A methionine flanked by glycines stands out in the loops that form much of this site on a DUF6966 domain-containing protein from the Terrabacteria group. The binder is a helical minibinder of 75 residues. All structures and binding outcomes here are computed, not measured.

Target sequence: MDYYLQALQTMHYILNSQNDPNAWFENWVKWISKDITDWEFRQNTDHHIRAYGGMGSFNDLPQIRGGNGNYSIIFDLLRSFCYRFAHLYGKVNKPLDELEEEILHDICNADYQPYKVVNEQVTDYLRAGTLLKNIDVIR

Starting binder: MTEKEALEYFDFKFKKLLNRAKKYEGDPEKFKKFLSYLELSYKIIIEDTGVDSPEFKELYESRKREFFRIFLRRQ

Predicted starting complex, target first:
């Protein structure tokens, strides 16, 4: 399973797990579901790209709950990955696996990462194809 | 999450939130929204991690004051 599909599925799970009394996340659960379908059937990222930009966008979410604080950290990493992947896919002449590894490497090696241990575990599980299965054992 | 990690993560979220808020200087409803997000981050991190210390409260209050300085500068 490629990293982009795992990231979309994991973000979908995290959003769907939220206690959502103010309806902040329910439309994004549906949005990511379509992104998954678009990717699986069409290898298309345009719908995901449209999620970003300004107030009310996918970058304008309140604090995510769960995983003893780790769901928010995991989500931030995965969202950054999906943003970059969606903008670059089909724009650069690079095999899929090389593009995904470069993006992951760049995000995880940014000097301002305060949660390196969590990011390393996410990286390991992405590479193993088992991220969602293991989301609740990440510490 | 350790106390140090929780405070660092809160401060990371604050910095991202502040950068977004600066784009809407002079809009009190947007600043009110961003202040509510800051409060939610503080409360939720406590709920999720169990880190509820005077040091974390001091950090939160300090960052809230920083948000108000930006808001007041535009009024």
């Amino acid at each position: 399973m490629d990293y982009y599909l795992q990231a979309l599925q994991t973000m979908h799970y995290i959003l769907n797990s939220q206690n959502d009394p103010n309806a902040w996340f329910e439309n994004w659960v549906k949005w990511i579901s379509k992104d998954i379908t678009d990717w699986e059937f069409r290898q298309n990222t345009d719908h995901h790209i449209r999620a970003y930009g300004g107030m009310g966008s996918f970058n304008d979410l309140p604090q995510i709950r769960g995983g003893n604080g780790n769901y928010s950290i995991i989500f931030d990493l995965l969202r950054s990955f999906c943003y970059r992947f969606a903008h670059l896919y089909g724009k650069v002449n690079k095999p899929l696996d090389e593009l995904e590894e470069e993006i992951l490497h760049d995000i995880c090696n940014a000097d301002y990462q305060p949660y390196k241990v969590v990011n390393e575990q996410v990286t390991d599980y992405l590479r193993a194809g088992t991220l969602l299965k293991n989301i609740d054992v990440i510490r | 999450m350790t106390e140090k990690e929780a405070l660092e993560y809160f401060d990371f979220k604050f910095k991202k939130l502040l950068n977004r808020a600066k784009k809407y200087e002079g809009d009190p409803e947007k600043f009110k929204k961003f202040l509510s997000y800051l409060e939610l981050s503080y409360k939720i991190i406590i709920e999720d991690t169990g880190v509820d210390s005077p040091e974390f409260k001091e950090l939160y209050e300090s960052r809230k004051r920083e948000f108000f300085r930006i808001f007041l500068r535009r009024q």

Binder helix 1 runs from target P114 and Y115, past S72 and D76, to D60 and M55. Helix 2 follows the target loop from M55 to N68. Each trial makes substitutions in the working design, the best binder so far.

## Trial 1: M1A, R20S, I44E, D48S

Binder M1 touches target G69, and R20 bonds to target D60 and the N59 backbone. Binder I44 packs against target Q63 and R65, while D48 contacts R65, N68 and the G66 backbone. If all four substitutions are applied, predicted binding falls sharply, and they are dropped. No reliable pose emerges, so no single loss can be blamed.

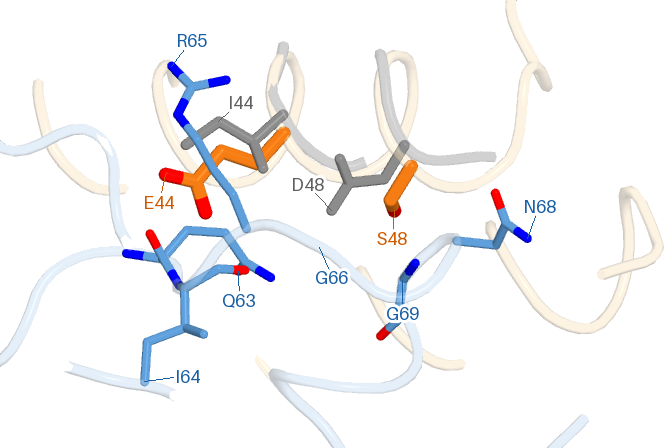
D48S and I44E, overlaid on the earlier pose near target Q63, R65, G66 and N68, with old side chains gray, new ones orange and target residues blue. These views use one predicted model apiece and draw its polar contacts as dashes; the text counts only contacts that most of the models share.

## Trial 2: Y37W, I44V

Binder Y37 lies on target D60, L61 and P62, and I44 on target Q63 and R65. The predicted consequence is weaker binding, and the pair is discarded. The pose is uncertain; tryptophan may fit poorly, or valine may cover too little.

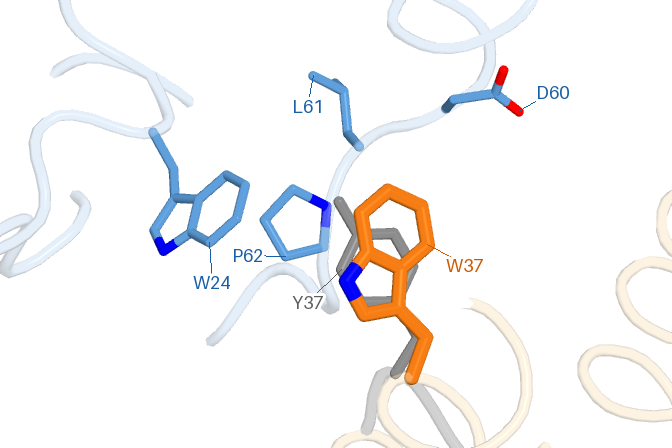
Y37W beside target W24, D60, L61 and P62.

## Trial 3: E8D, D48Y

Binder E8 grazes target P114, and D48 hydrogen-bonds to the target G66 backbone beside R65. The modeling suggests that these substitutions greatly loosen binding, so neither is kept. No dependable pose results. Both failures to include a new residue at 48 hint that a short carboxylate suits this turn, though neither tests it alone.

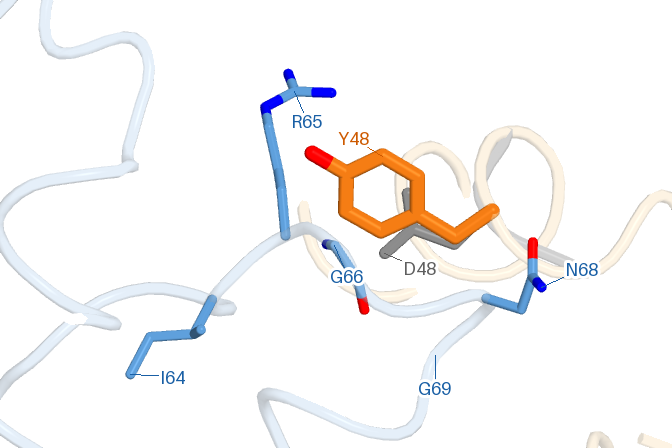
D48Y, overlaid on the earlier pose near target R65, G66, N68 and G69.

## Trial 4: K16H

Binder K16 has no steady target contact. With histidine in its place, predicted binding goes up, and K16H enters the working design. H16 packs against target N59 and hydrogen-bonds to its backbone, a bond that binder R20 gives up. The compact ring probably holds this loop better than a flexible lysine, even though binder K33 loses its salt bridge to target D60.

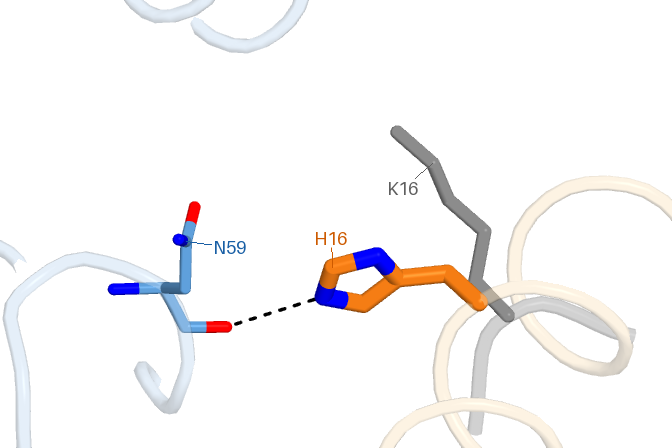
K16H beside target N59.

## Trial 5: Y37K, I45L

Binder Y37 covers target L61 and P62, while I45 only brushes target Q63. The expected result is weakened binding, and the working design stays. The pose cannot be trusted, but lysine lacks the flat face that tyrosine presumably offers the proline.

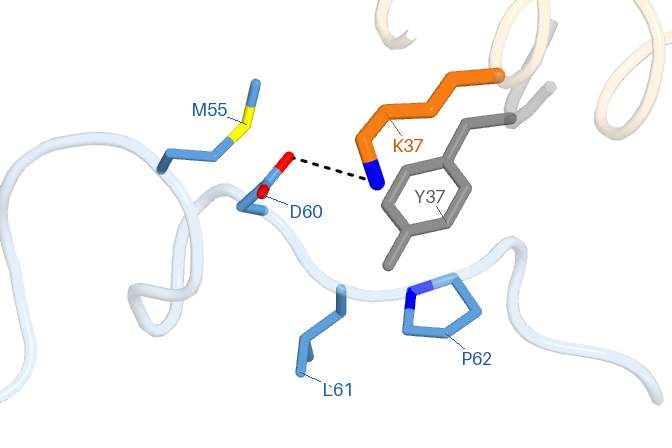
Y37K near target D60, L61 and P62.

## Trial 6: Y9N, K30F

Binder Y9 hydrogen-bonds to target S72 and D76 and packs against I73 and Y115. Binder K30 rests on target M55. The modeled complex suggests that the pair tightens binding, and both are carried forward. F30 stays on the methionine, N9 makes only light contacts, and binder Y24 gains a bond to the target G54 backbone. An aromatic ring plausibly suits the nonpolar methionine better than lysine does, but the two effects are not separated.

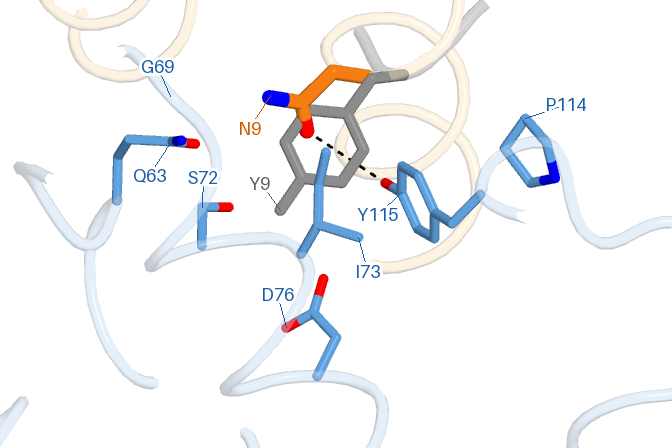
Y9N among target G69, S72, I73, D76 and Y115.

## Trial 7: F12R, I44V

Binder F12 packs against target D76, Y112, P114 and Y115, and I44 against target Q63 and R65. If both are replaced, predicted binding stays about flat, and neither change is adopted. R12 trades the ring's packing for a salt bridge to target D76, which binder K13 loses, so the gain may cancel out. V44 keeps the isoleucine's partners.

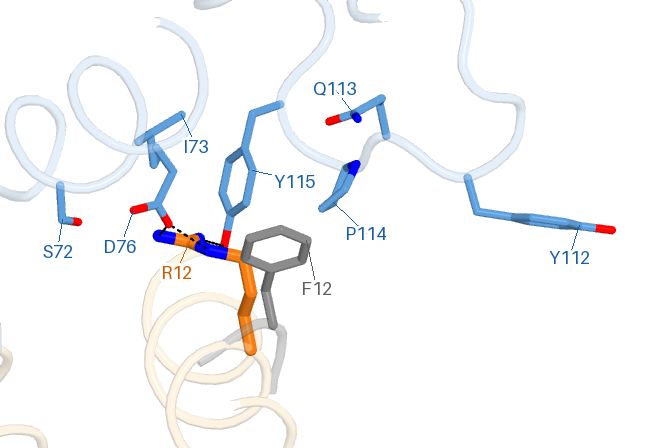
F12R near target D76, Y112, P114 and Y115.

## Trial 8: I45V

Binder I45 now packs against target Q63. The computed consequence of I45V is weaker binding, so isoleucine stays. Valine, one carbon shorter, hardly reaches the glutamine. The lost packing likely outweighs the hydrogen bonds that appear along binder helix 1.

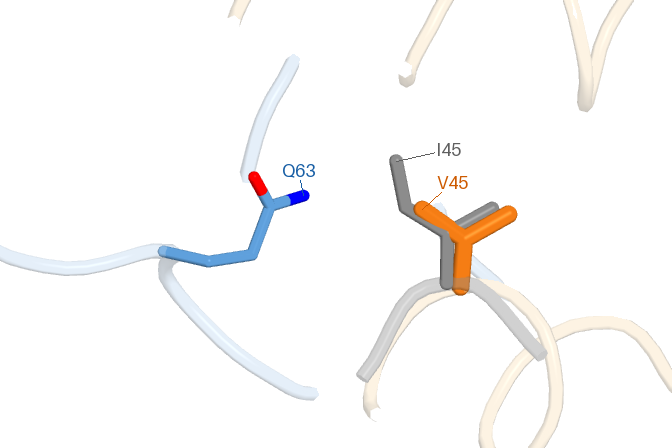
I45V beside target Q63.

## Trial 9: F12P, Y24F

Binder F12 sits against target D76, Y112, P114 and Y115, while binder Y24 hydrogen-bonds to the target G54 backbone. The model indicates much looser binding, and the pair is rejected. No credible pose is found. Proline probably disrupts helix 1, and phenylalanine lacks the hydroxyl for the backbone bond.

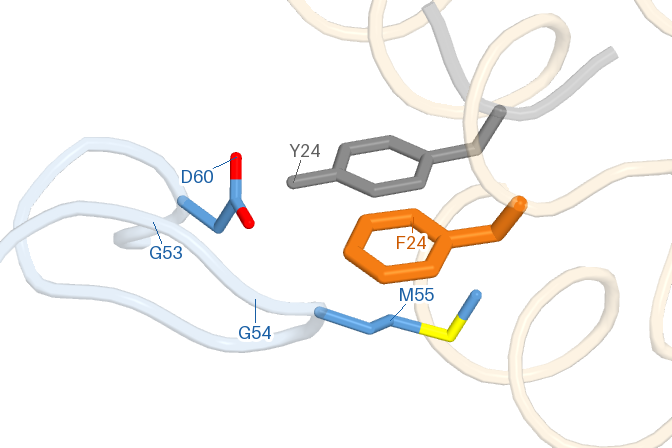
Y24F near target G54, M55 and D60.

## Trial 10: N9D

Binder N9 lightly touches target G69, S72 and I73. With aspartate there, binding is predicted to stay about level, and asparagine is retained. D9 hydrogen-bonds to target Q63 and, through its backbone, to Y115. It also brings a negative charge near target D76, and repulsion may offset the new bonds.

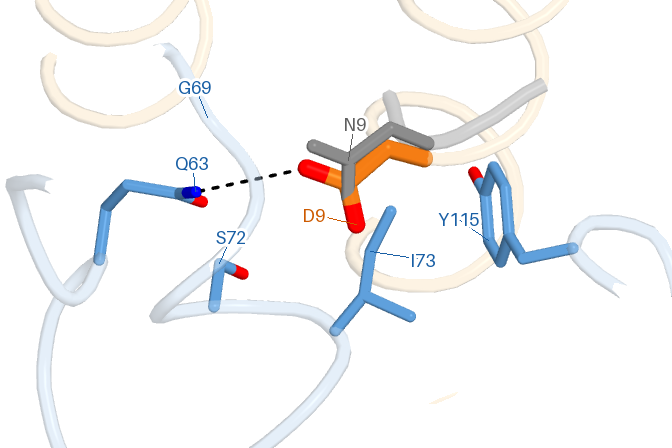
N9D among target Q63, S72, I73 and Y115.

## Trial 11: N9M, F34R, Y37V, I44W

Binder N9 skims target G69, S72 and I73, and F34 lies on target D60. Binder Y37 covers target L61 and P62, and I44 meets Q63 and R65. The predicted consequence is greatly weakened binding, and the set is dropped.

M9 gains packing and R34 forms a salt bridge to target D60, but V37 loses target L61. W44 keeps its partners, while binder S41 loses target Q63 and binder D48 loses its bond to target G66. The bulky tryptophan may displace its neighbors, and the new contacts apparently cannot compensate.

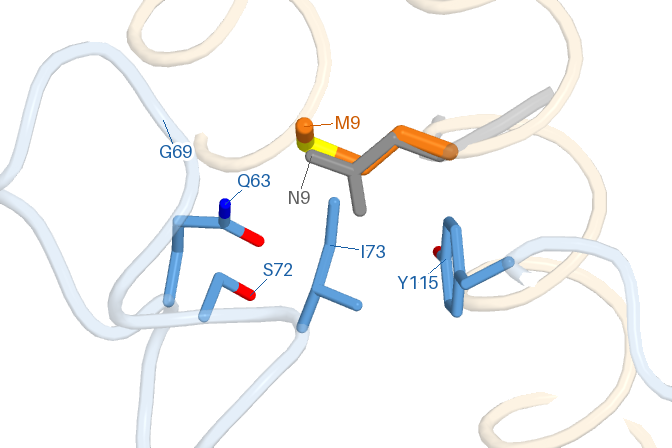
N9M among target G69, I73 and Y115.

## Trial 12: E8Q, T49S

Binder E8 packs against target P114, and T49 grazes target N68 and G69. The modeled complex suggests looser binding, so neither substitution is kept. Q8 adds contact with target Y115, while S49 has no steady partner. These small changes do not clearly explain the decline.

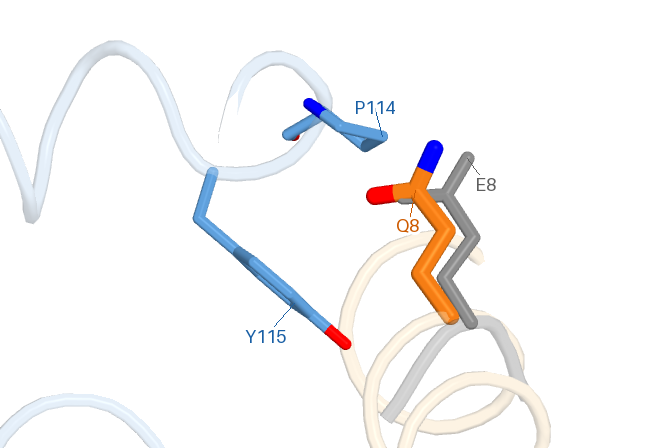
E8Q beside target P114 and Y115.

## Trial 13: E8F, L40Y

Binder E8 rests on target P114, and L40 on target W24. If both become aromatic, predicted binding rises, and the pair joins the working design. F8 packs against target P114 and Y115. Y40 spans target W24, P62 and Q63 and hydrogen-bonds to the N19 backbone. Ring-to-ring packing is a likely source of the gain, though either substitution could dominate.

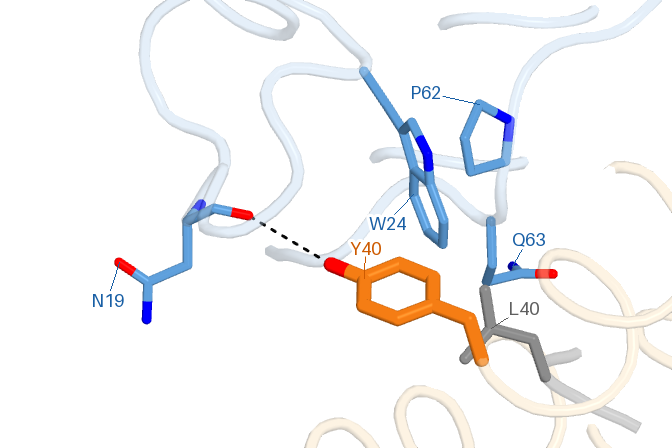
L40Y among target N19, W24, P62 and Q63.

## Trial 14: K33E, I44V

Binder K33 has no steady contact at this stage, and I44 packs against target Q63 and R65. The expected consequence is weakened binding, and both are set aside. E33 also lacks a partner and V44 keeps the same ones, so the contacts offer no explanation. Added negative charge in the region facing target D60 is one possibility.

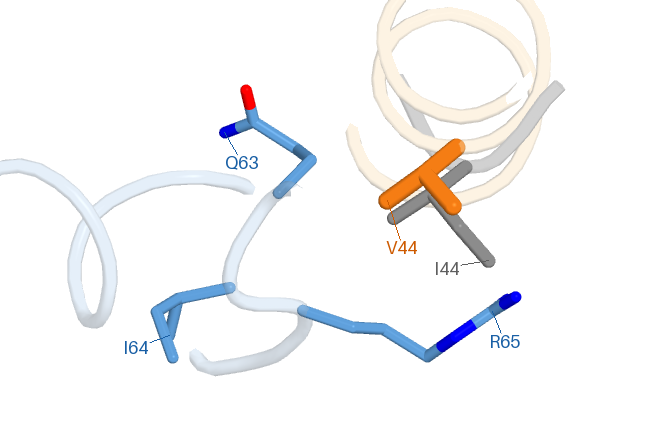
I44V beside target Q63 and R65.

## Trial 15: L17Y, S36K

Binder L17 makes no lasting target contact, and S36 touches target W24. The model suggests essentially unchanged binding, and the working design stays. Y17 hydrogen-bonds to the target L61 backbone, but binder K13 loses its own bond there, and K36 barely reaches the tryptophan. Gains and losses seem to balance.

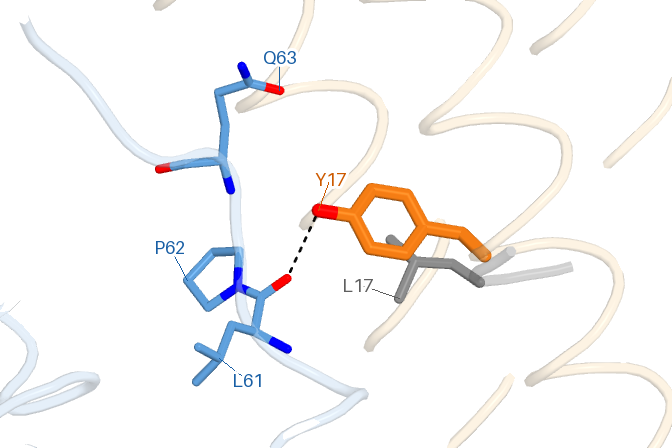
L17Y near target L61, P62 and Q63.

## Trial 16: E5M, R20I, F34L, Y37N

Binder E5 brushes target P114 and Y115, and R20 bonds to target D60 and the G54 backbone. Binder F34 covers target M55 and D60, and Y37 covers W24, L61 and P62. If all four are replaced, predicted binding goes down, so none is kept.

M5 packs against target P114, and N37 bonds to the target backbone at D60 and L61. However, I20 cannot form the salt bridge, L34 loses the methionine, and N37 gives up the ring's packing. Together these losses probably outweigh the gains.

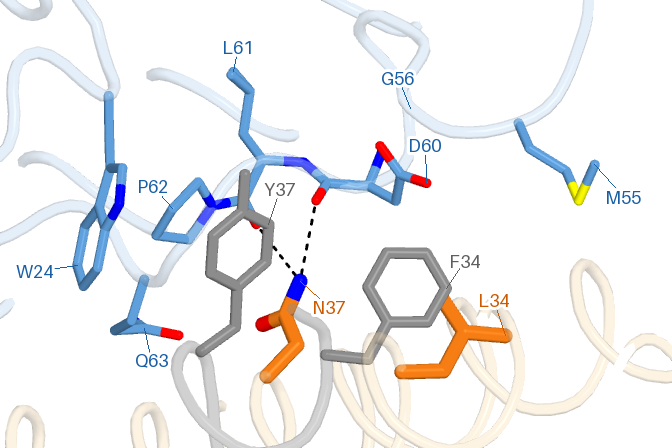
Y37N and F34L near target W24, M55, D60, L61 and P62.

## Trial 17: E5Q, F12R, L17Y, F68E

Binder E5 grazes target P114 and Y115, and F12 now only skims target D76. Binder L17 and F68 have no steady target contacts. The computed consequence is strengthened binding, and all four are carried forward.

Q5 hydrogen-bonds to the target P114 backbone, R12 lies against target Y112 and Y115, and Y17 bonds to the target L61 backbone. E68 remains without a partner. Binder N9 gains bonds to target Q63 and Y115. F12R and L17Y each appeared earlier in neutral pairs, so the benefit may depend on context or come from the other substitutions.

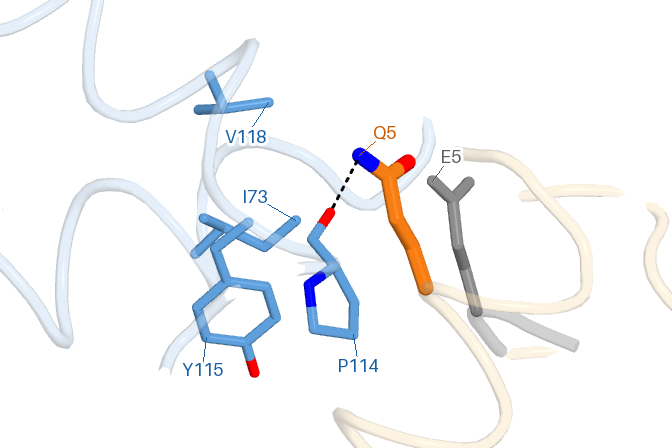
E5Q near target I73, P114, Y115 and V118.

## Trial 18: F8R, R12F, R20A, Y40N

Binder F8 and R12 pack against target Y112 and Y115, with F8 also on P114. Binder R20 holds target D60 and the G54 backbone, and Y40 spans target W24, P62 and Q63. The modeled complex suggests far looser binding, and the set is rejected.

R8 keeps target P114 and a backbone bond to Y115, and F12 meets target D76, but neither packs against the tyrosines. A20 and N40 barely touch the target. Weakening several patches at once likely explains the size of the drop.

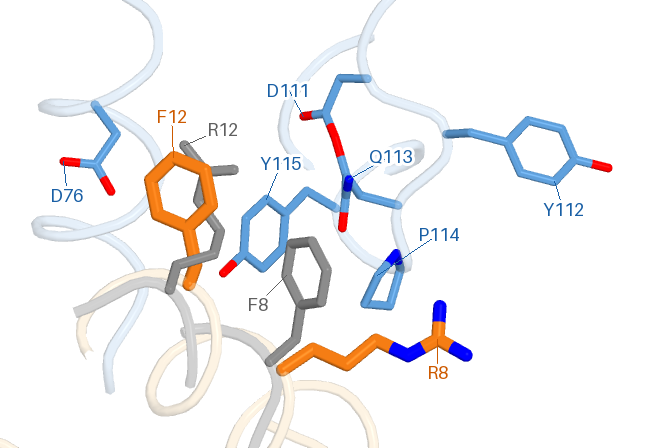
F8R and R12F near target D76, Y112, P114 and Y115.

## What the target favors

The best design comes from trial 17 and carries E5Q, E8F, Y9N, F12R, K16H, L17Y, K30F, L40Y and F68E. It is predicted to bind far better than the starting binder, with a confidently modeled interface.

Final binder: MTEKQALFNFDRKFKHYLNRAKKYEGDPEFFKKFLSYLEYSYKIIIEDTGVDSPEFKELYESRKREFERIFLRRQ

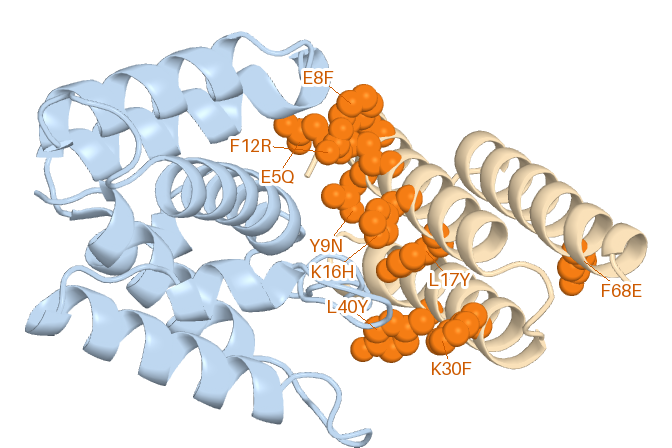
The final complex, with the target pale blue, the binder pale orange and side chains that differ from the start as orange spheres.

The predictions favor aromatic side chains over the target's nonpolar patches. Binder F8 covers target Y112, P114 and Y115, binder Y24, F30 and F34 surround target M55, and binder Y37 and Y40 cover target W24 and P62. Isoleucine at binder positions 44 and 45 suits target Q63.

The target's exposed backbone appears to favor polar partners: binder Q5 at target P114, H16 at N59, Y17 at L61 and D48 at G66. Binder N9 and S41 hydrogen-bond to target Q63. Complementary charges complete the interface, with binder R20 at target D60, K13 at D76 and E47 at R65.

The predictions argue against shortening binder I45 and against proline within helix 1, and they show no benefit from an acid at position 9. Every variant that replaces binder R20, Y37 or D48 also fares worse. Those replacements always come with others, so the firmest evidence for single positions is for histidine at 16 and isoleucine at 45.